The target is a DUF1330 domain-containing protein from Pseudomonadota: MTAFFVATSQVKDPEKFAQYGQQAAATLGEYGGELVIKGKFSGNLSGANEHDAVGVIKFPSMSNLQSWYDSPNYQALLPLREQAVFMNISTYAVPE

The starting binder is a nanobody (VHH): QLQLVESGGGLVQAGGSLRLSCTASGFPHIMGWFRQGPGKEREFVASINVQGGGTYYADSVKGRFTISRDNAKNTLYLQMNSLKSEDTAVYYCAAIDLFKSFYNEDSQVLDYWGKGTRVTVSS

This is the structural model for those sequences.
Amino acid sequence: MTAFFVATSQVKDPEKFAQYGQQAAATLGEYGGELVIKGKFSGNLSGANEHDAVGVIKFPSMSNLQSWYDSPNYQALLPLREQAVFMNISTYAVPE
Amino acid sequence: QLQLVESGGGLVQAGGSLRLSCTASGFPHIMGWFRQGPGKEREFVASINVQGGGTYYADSVKGRFTISRDNAKNTLYLQMNSLKSEDTAVYYCAAIDLFKSFYNEDSQVLDYWGKGTRVTVSS
Repeated sequence: MTAFFVATSQVKDPEKFAQYGQQAAATLGEYGGELVIKGKFSGNLSGANEHDAVGVIKFPSMSNLQSWYDSPNYQALLPLREQAVFMNISTYAVPE
Repeated sequence: QLQLVESGGGLVQAGGSLRLSCTASGFPHIMGWFRQGPGKEREFVASINVQGGGTYYADSVKGRFTISRDNAKNTLYLQMNSLKSEDTAVYYCAAIDLFKSFYNEDSQVLDYWGKGTRVTVSS
């Protein structure tokens, strides 16, 4: 069952966000993570969103996604993430 | 090509105020202010999201500095109140391209920086 996360970001420290983004991207491949799409905020059609960016990463399974998030290499980035960005990460499963 | 031009720096007595401006030539970006004091490393001061409603401040300036932007003019502002001698620095305007920062496999990350404007706070 394919899984994906949707991450939205409001940048705190732009230099640290650039560092986080590069380092986080490097942790995805081991777990089968692949970029689906990314975008910049363009406006709200309904509701409110203050975040500047969105990224969607798919994985072969929810197990792969969860293993990536819990991985030592990704978890080691959490102190940098906290300094760099307000990030919401929501996970979704694609029904069979 | 993005160009950033700062203005508004100068000499001010402690407790005083200054307003810095930065004009960007082009696309609105996530923007912020950084500063470098004498003999110190450059440090983050404040950032503002594209819409202007989401702001974030370094602890050292929170409550004294206010970041804002006018997207119609591509202009970033920093209102600096209750200035202290520790605030003496060259202040830099910066912008970053989010597509280059997150999910970027390119070996180069381009940051856009102004030349800086000097702020001196006398006691």

Residues are numbered sequentially along each chain, not by an antibody scheme. The site on the target spans strands bearing Phe5, Val11, Lys38, Lys40, Asp52 and Ile57, and helices bearing Pro14, Phe17, Tyr20, Leu28 and Trp68. At the start, binder Phe34 and Phe44 lie against target Pro14, binder Val50 meets target Asp52, and the nanobody's long third loop runs past target Lys38 to Lys40.

All structures and outcomes here are predictions, with no affinity measurement behind them. Each step mutates the baseline, the best design up to that point, and is compared with it.

## Step 1: Gly53 and Leu110

With serine in place of Gly53 and tyrosine in place of Leu110, the design ranks far lower, and the start remains the baseline. Binder Gly53 only grazes target Glu50, and binder Leu110 has no stable partner. The mutant cannot be placed reliably on the target, so contacts offer no explanation, and neither mutation can be singled out.

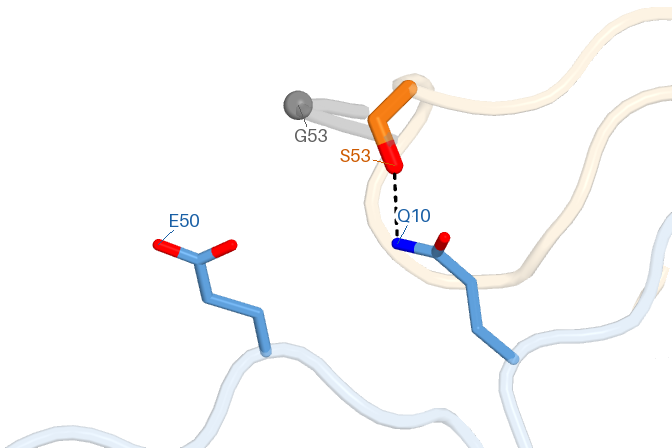
Serine (orange, new) in place of Gly53 (gray, old), with target Gln10 and Glu50 (blue). The close-ups each come from a single predicted structure, whose polar contacts are dashed; the text follows the consensus of the predictions, so the two can differ.

## Step 2: Phe99

Valine in place of Phe99 ranks higher and becomes the baseline. Both residues lie along target Lys38, Gly39 and Lys40 and hydrogen-bond to Lys38 through their backbone. Binder Leu98 loses target Asp52, but binder Phe102 gains target Ala7, and binder Tyr103 gains target Phe5 and a hydrogen bond to Tyr20. Valine, smaller and suited to extended backbones, may help seat these neighbours.

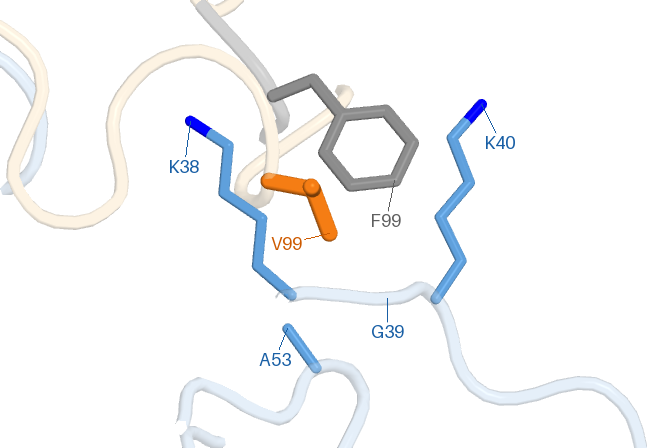
Valine in place of Phe99, beside target Lys38, Gly39 and Lys40.

## Step 3: Asp97

Glutamine in place of Asp97 ranks lower and is dropped. The aspartate forms a salt bridge with target Lys40, whereas the neutral amide finds no lasting partner. Binder Tyr103 also slips from target Ala25 and Leu28. These losses apparently outweigh a new contact between binder Leu110 and target Glu15.

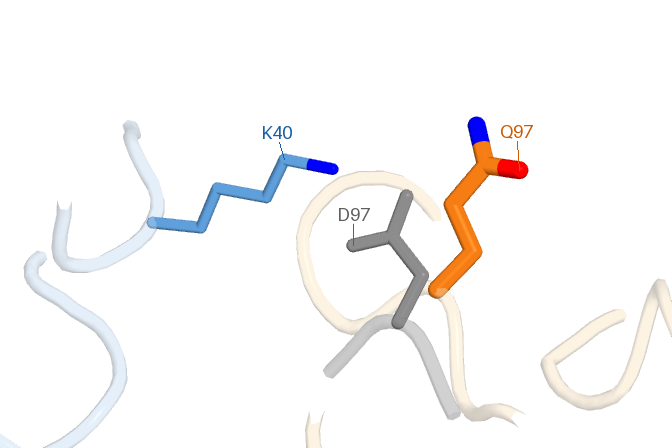
Glutamine in place of Asp97, with target Lys40.

## Step 4: Ile30 and Asn49

Valine in place of Ile30, together with serine in place of Asn49, ranks higher, and both are carried forward. Binder residue 30 keeps target Asp52 but loses Val11 in this model. Binder residue 49 trades a hydrogen bond to the backbone of target Glu50 for glancing contact with Gln10 and Asp52. Smaller side chains may relieve crowding, but the contacts neither explain the gain nor assign it to one mutation.

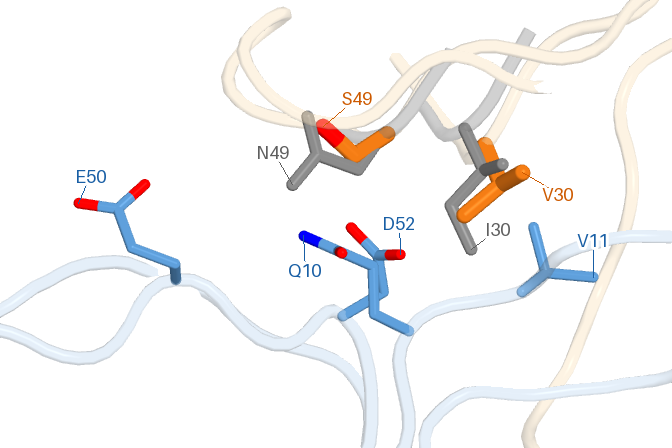
Valine in place of Ile30 and serine in place of Asn49, near target Gln10, Val11, Glu50 and Asp52.

## Step 5: Leu98

Aspartate in place of Leu98 leaves the rank about the same, so leucine stays. The aspartate still meets target Val11 and Phe17, but loses Ala53 and brings its negative charge close to Asp52. Binder Phe102 also loses target Leu35. These changes look unfavourable and do not explain why the mutation is tolerated.

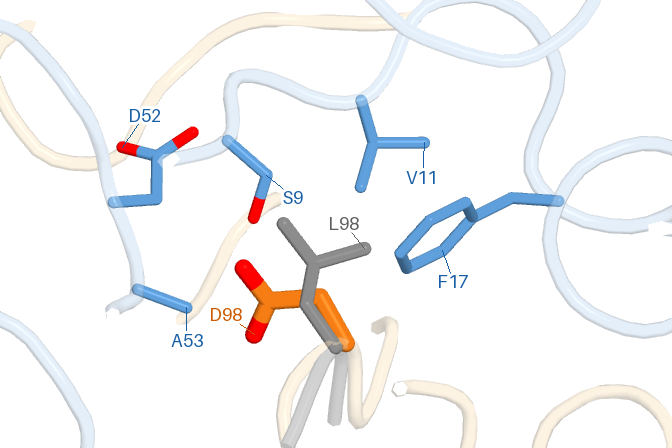
Aspartate in place of Leu98, among target Val11, Phe17, Asp52 and Ala53.

## Step 6: Tyr103

The design ranks lower with leucine in place of Tyr103, and the baseline stands. Tyrosine occupies a largely hydrophobic pocket formed by target Phe5, Tyr20, Ala24, Ala25, Leu28 and Trp68, hydrogen-bonding to Tyr20. Leucine reaches only target Ile57, and binder Val99, Ser101 and Phe102 shed contacts too. Leucine probably lacks the reach and flat shape needed to fill this pocket.

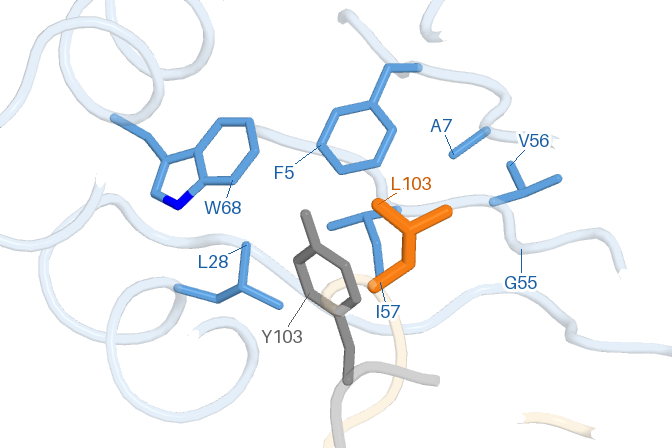
Leucine in place of Tyr103, with target Phe5, Leu28, Ile57 and Trp68.

## Step 7: Tyr103

Phenylalanine in place of Tyr103 ranks higher and enters the baseline. The ring retains all of tyrosine's packing partners and adds target Ile57, while the hydrogen bond to target Tyr20 disappears. Burying a hydroxyl means stripping water from it, and in so nonpolar a pocket that bond may not repay the cost.

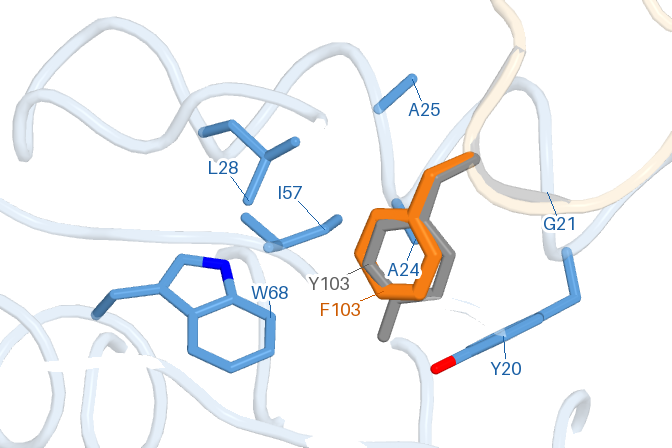
Phenylalanine in place of Tyr103, among target Tyr20, Ala24, Leu28, Ile57 and Trp68.

## Step 8: Pro28

Aspartate in place of Pro28 ranks about level with the baseline and is not adopted. Proline merely brushes target Lys40, while aspartate forms a salt bridge with it. Water competes strongly for charged groups, which may be why the added ion pair brings no clear benefit.

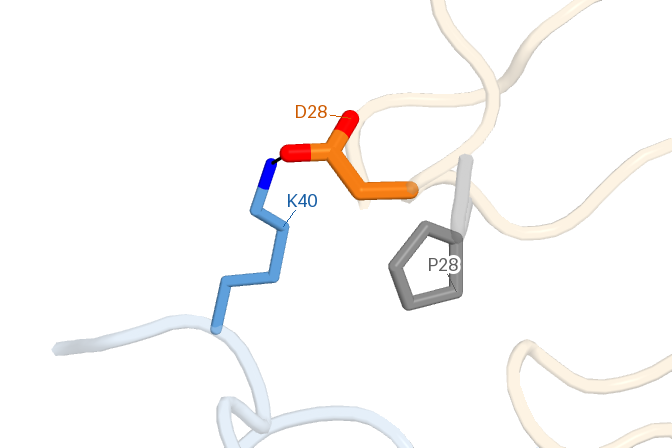
Aspartate in place of Pro28, beside target Lys40.

## Step 9: Tyr56

With threonine in place of Tyr56, the design ranks lower, and tyrosine is retained. Either side chain rests against target Lys12, but a broad ring can presumably cover more of the lysine's aliphatic stem. The mutant also loses a contact between binder Val30 and target Val11 that is present in the current baseline.

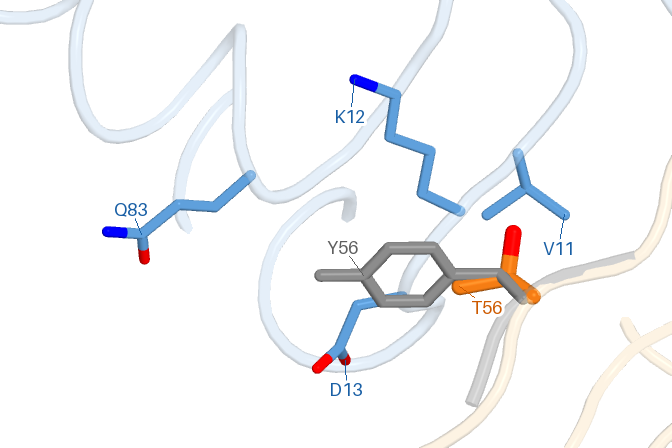
Threonine in place of Tyr56, near target Val11, Lys12, Asp13 and Gln83.

## Step 10: Ser47

The rank is essentially unchanged by asparagine in place of Ser47, and serine stays. Serine sits against target Val11 and hydrogen-bonds to the backbone of Lys12. Asparagine bonds to the backbone of both, but packing against Val11 is lost here and at binder Val30. The polar gain and the packing losses may cancel.

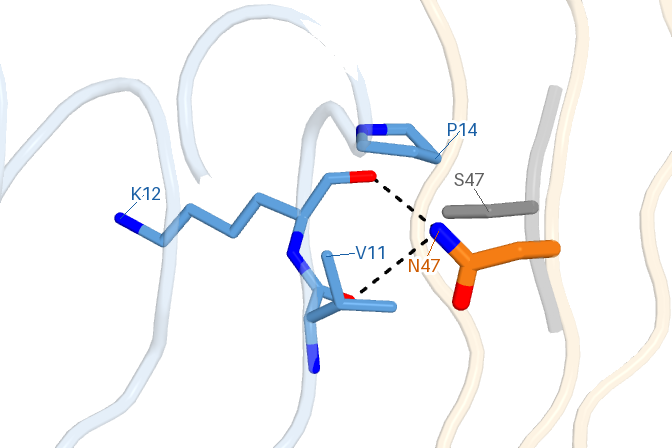
Asparagine in place of Ser47, with target Val11, Lys12 and Pro14.

## Step 11: Lys100

Asparagine in place of Lys100 ranks higher and is carried forward. Both residues make only marginal contact with target Lys38, so the contacts do not account for the result. One possibility is that removing a positive charge eases repulsion from the target's Lys38 and Lys40, an effect that needs no direct touch.

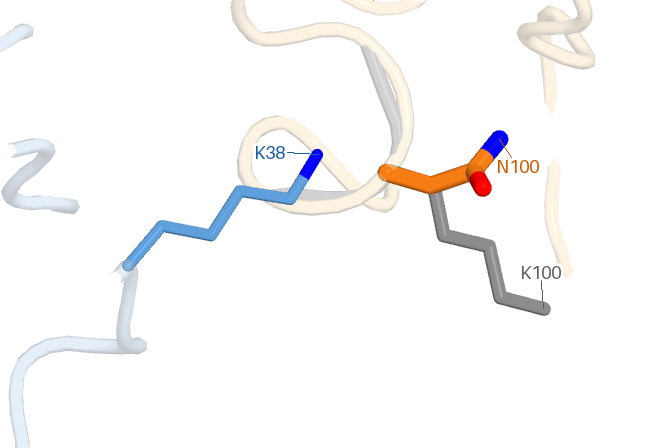
Asparagine in place of Lys100, beside target Lys38.

## Step 12: Phe103

Tyrosine in place of Phe103 ranks lower, so phenylalanine remains. Tyrosine touches the same pocket residues, including target Ile57, and adds hydrogen bonds to target Tyr20 and Tyr74, while binder Ser47 loses target Val11. The result agrees with step 7 and suggests that the hydroxyl is a net cost even when it finds partners.

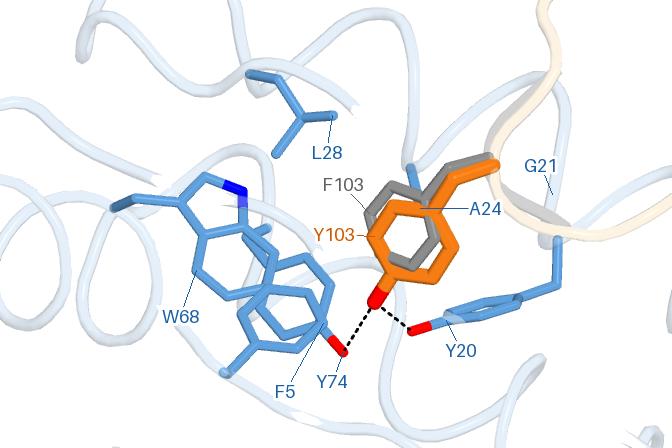
Tyrosine in place of Phe103, among target Phe5, Tyr20, Trp68 and Tyr74.

## Step 13: Val30

Threonine in place of Val30 ranks about the same, leaving the baseline as it is. Valine packs against target Val11 and Asp52, whereas the similarly shaped threonine hydrogen-bonds to Asp52. Elsewhere, binder Leu98 gains target Ala53 and binder Ser47 loses target Val11. Lying between a nonpolar and an acidic residue, position 30 seems to accept either chemistry.

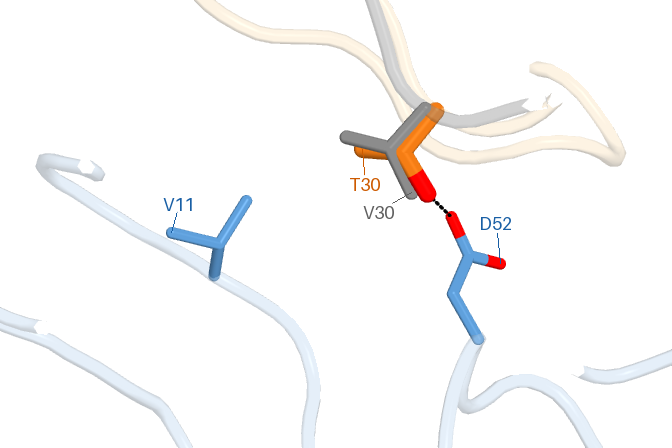
Threonine in place of Val30, with target Val11 and Asp52.

## Step 14: Phe103

With alanine in place of Phe103, the design ranks far lower and is set aside. Alanine touches only target Lys38, giving up the pocket entirely. Binder Phe102 picks up target Phe5, Tyr20 and Ala24 while losing Leu35, and binder Ser47 and Ser101 also lose contacts. The neighbouring ring appears to shift toward the vacancy without making up for it.

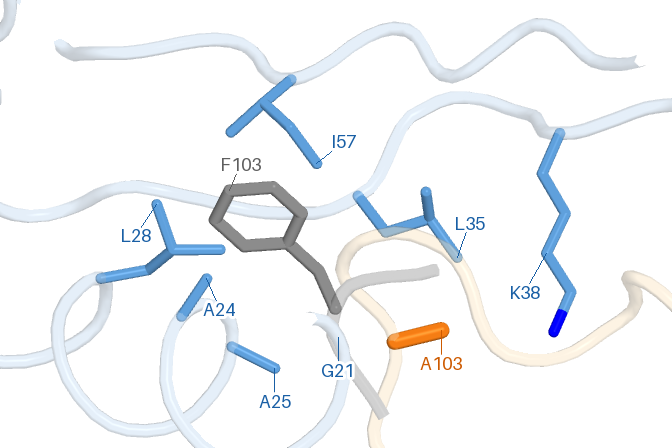
Alanine in place of Phe103, near target Ala24, Leu28, Lys38 and Ile57.

## Step 15: Phe103 and Val109

Tryptophan in place of Phe103, combined with isoleucine in place of Val109, ranks far lower, and neither is kept. Tryptophan reaches target Met87 but loses Tyr20 and Ala25. Binder residue 109 moves from target Glu15 to Ala18, and binder Phe102 changes some partners. The indole may be too bulky to sit as phenylalanine does, although the isoleucine could also be responsible.

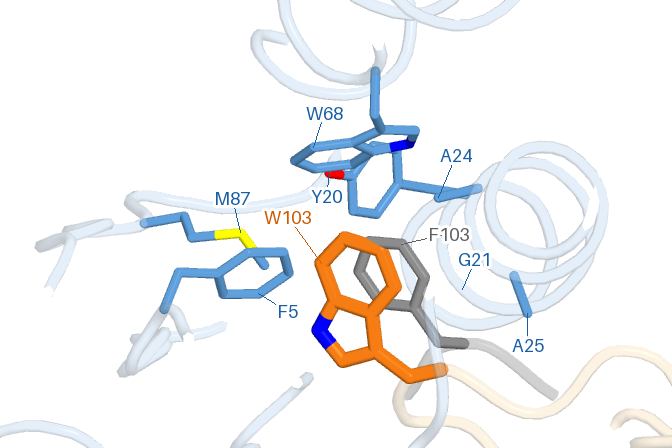
Tryptophan in place of Phe103, among target Phe5, Tyr20, Trp68 and Met87.

## Step 16: His29

Tyrosine in place of His29 ranks lower, and histidine is retained. Histidine lies against target Lys40 and hydrogen-bonds to the backbone of Phe41. Tyrosine loses that bond and only skims the lysine. The compact imidazole probably places a polar atom where the longer phenol cannot.

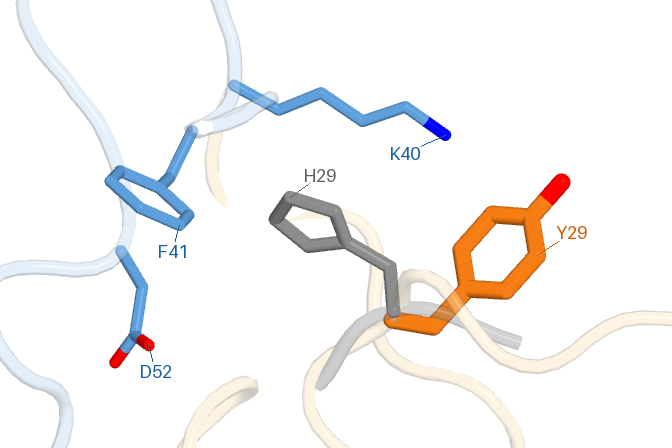
Tyrosine in place of His29, beside target Lys40, Phe41 and Asp52.

## Step 17: Ser49

The design ranks lower with alanine in place of Ser49, so serine stays. Both make faint contact with target Gln10 and Asp52, and serine also brushes Val11. Binder His29 and Ser47 lose their packing on target Lys40 and Val11, respectively. Direct contacts explain little, though the hydroxyl may help position the surrounding binder residues.

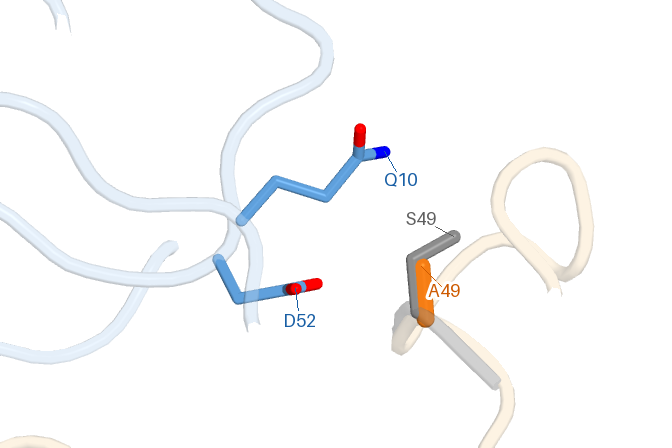
Alanine in place of Ser49, with target Gln10 and Asp52.

## Step 18: Val30 and Gly54

Leucine in place of Val30 and phenylalanine in place of Gly54 together rank lower, and both are dropped. Leucine keeps target Val11 but exchanges Asp52 for Pro14. Phenylalanine covers target Gln10 and Glu50, where glycine hardly reached Gln10. Binder His29 and Ser47 again lose packing, so the added bulk may displace neighbours, but the mutations' effects cannot be separated.

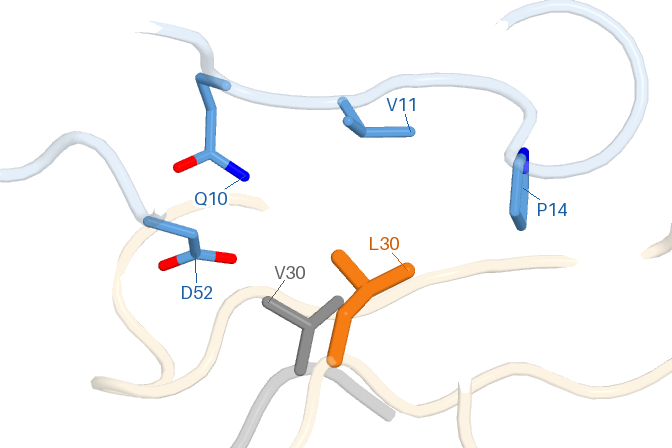
Leucine in place of Val30, near target Gln10, Val11, Pro14 and Asp52.

## Step 19: Asn104

Aspartate in place of Asn104 ranks far lower, and the baseline holds. The backbone hydrogen bond with target Gly21 persists, and the aspartate adds a salt bridge to target Lys38. Binder Asp97 regains its bridge to target Lys40, while binder Ser47 loses target Val11. These contacts do not explain so large a fall, though partly burying a carboxylate could be costly.

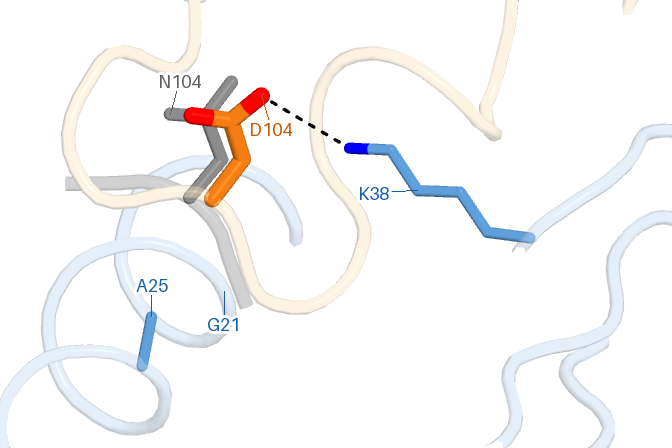
Aspartate in place of Asn104, with target Gly21, Ala25 and Lys38.

## The final design

The best design is the one from step 11, which ranks far higher than the start and carries the new residues Val30, Ser49, Val99, Asn100 and Phe103. Its interface is predicted with confidence.

Its sequence is: QLQLVESGGGLVQAGGSLRLSCTASGFPHVMGWFRQGPGKEREFVASISVQGGGTYYADSVKGRFTISRDNAKNTLYLQMNSLKSEDTAVYYCAAIDLVNSFFNEDSQVLDYWGKGTRVTVSS

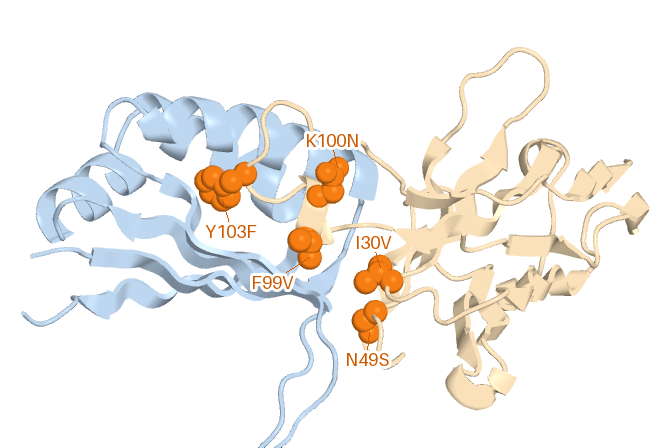
The final complex, with the target pale blue, the binder pale orange and side chains that differ from the start as orange spheres.

## What the target wants from a binder

Most clearly, the predictions favour phenylalanine at binder position 103, filling the pocket lined by target Phe5, Tyr20, Ala24, Ala25, Leu28, Ile57 and Trp68. They disfavour tyrosine, leucine and especially alanine, while tryptophan is tested only in a pair that ranks far lower. Nearby they favour valine over phenylalanine at 99, aspartate over glutamine at 97, and neutral asparagine at 100 and 104. Binder Phe102 packs extensively against the target's strands, but is never varied.

Outside this loop, the models favour histidine at 29 for the backbone of target Phe41, a small branched residue at 30 beside target Asp52, serine over alanine at 49, and tyrosine at 56 against target Lys12. Binder positions 28, 47 and 98 tolerate the alternatives tried.

The predictions argue against lysine at 100, aspartate at 104, and the paired mutations at 53 and 110 or at 30 and 54. Added salt bridges and hydrogen bonds do not by themselves raise the rank here. Better predicted binding appears to come from a well-fitted nonpolar ring in the pocket, supported by side chains sized to their surroundings.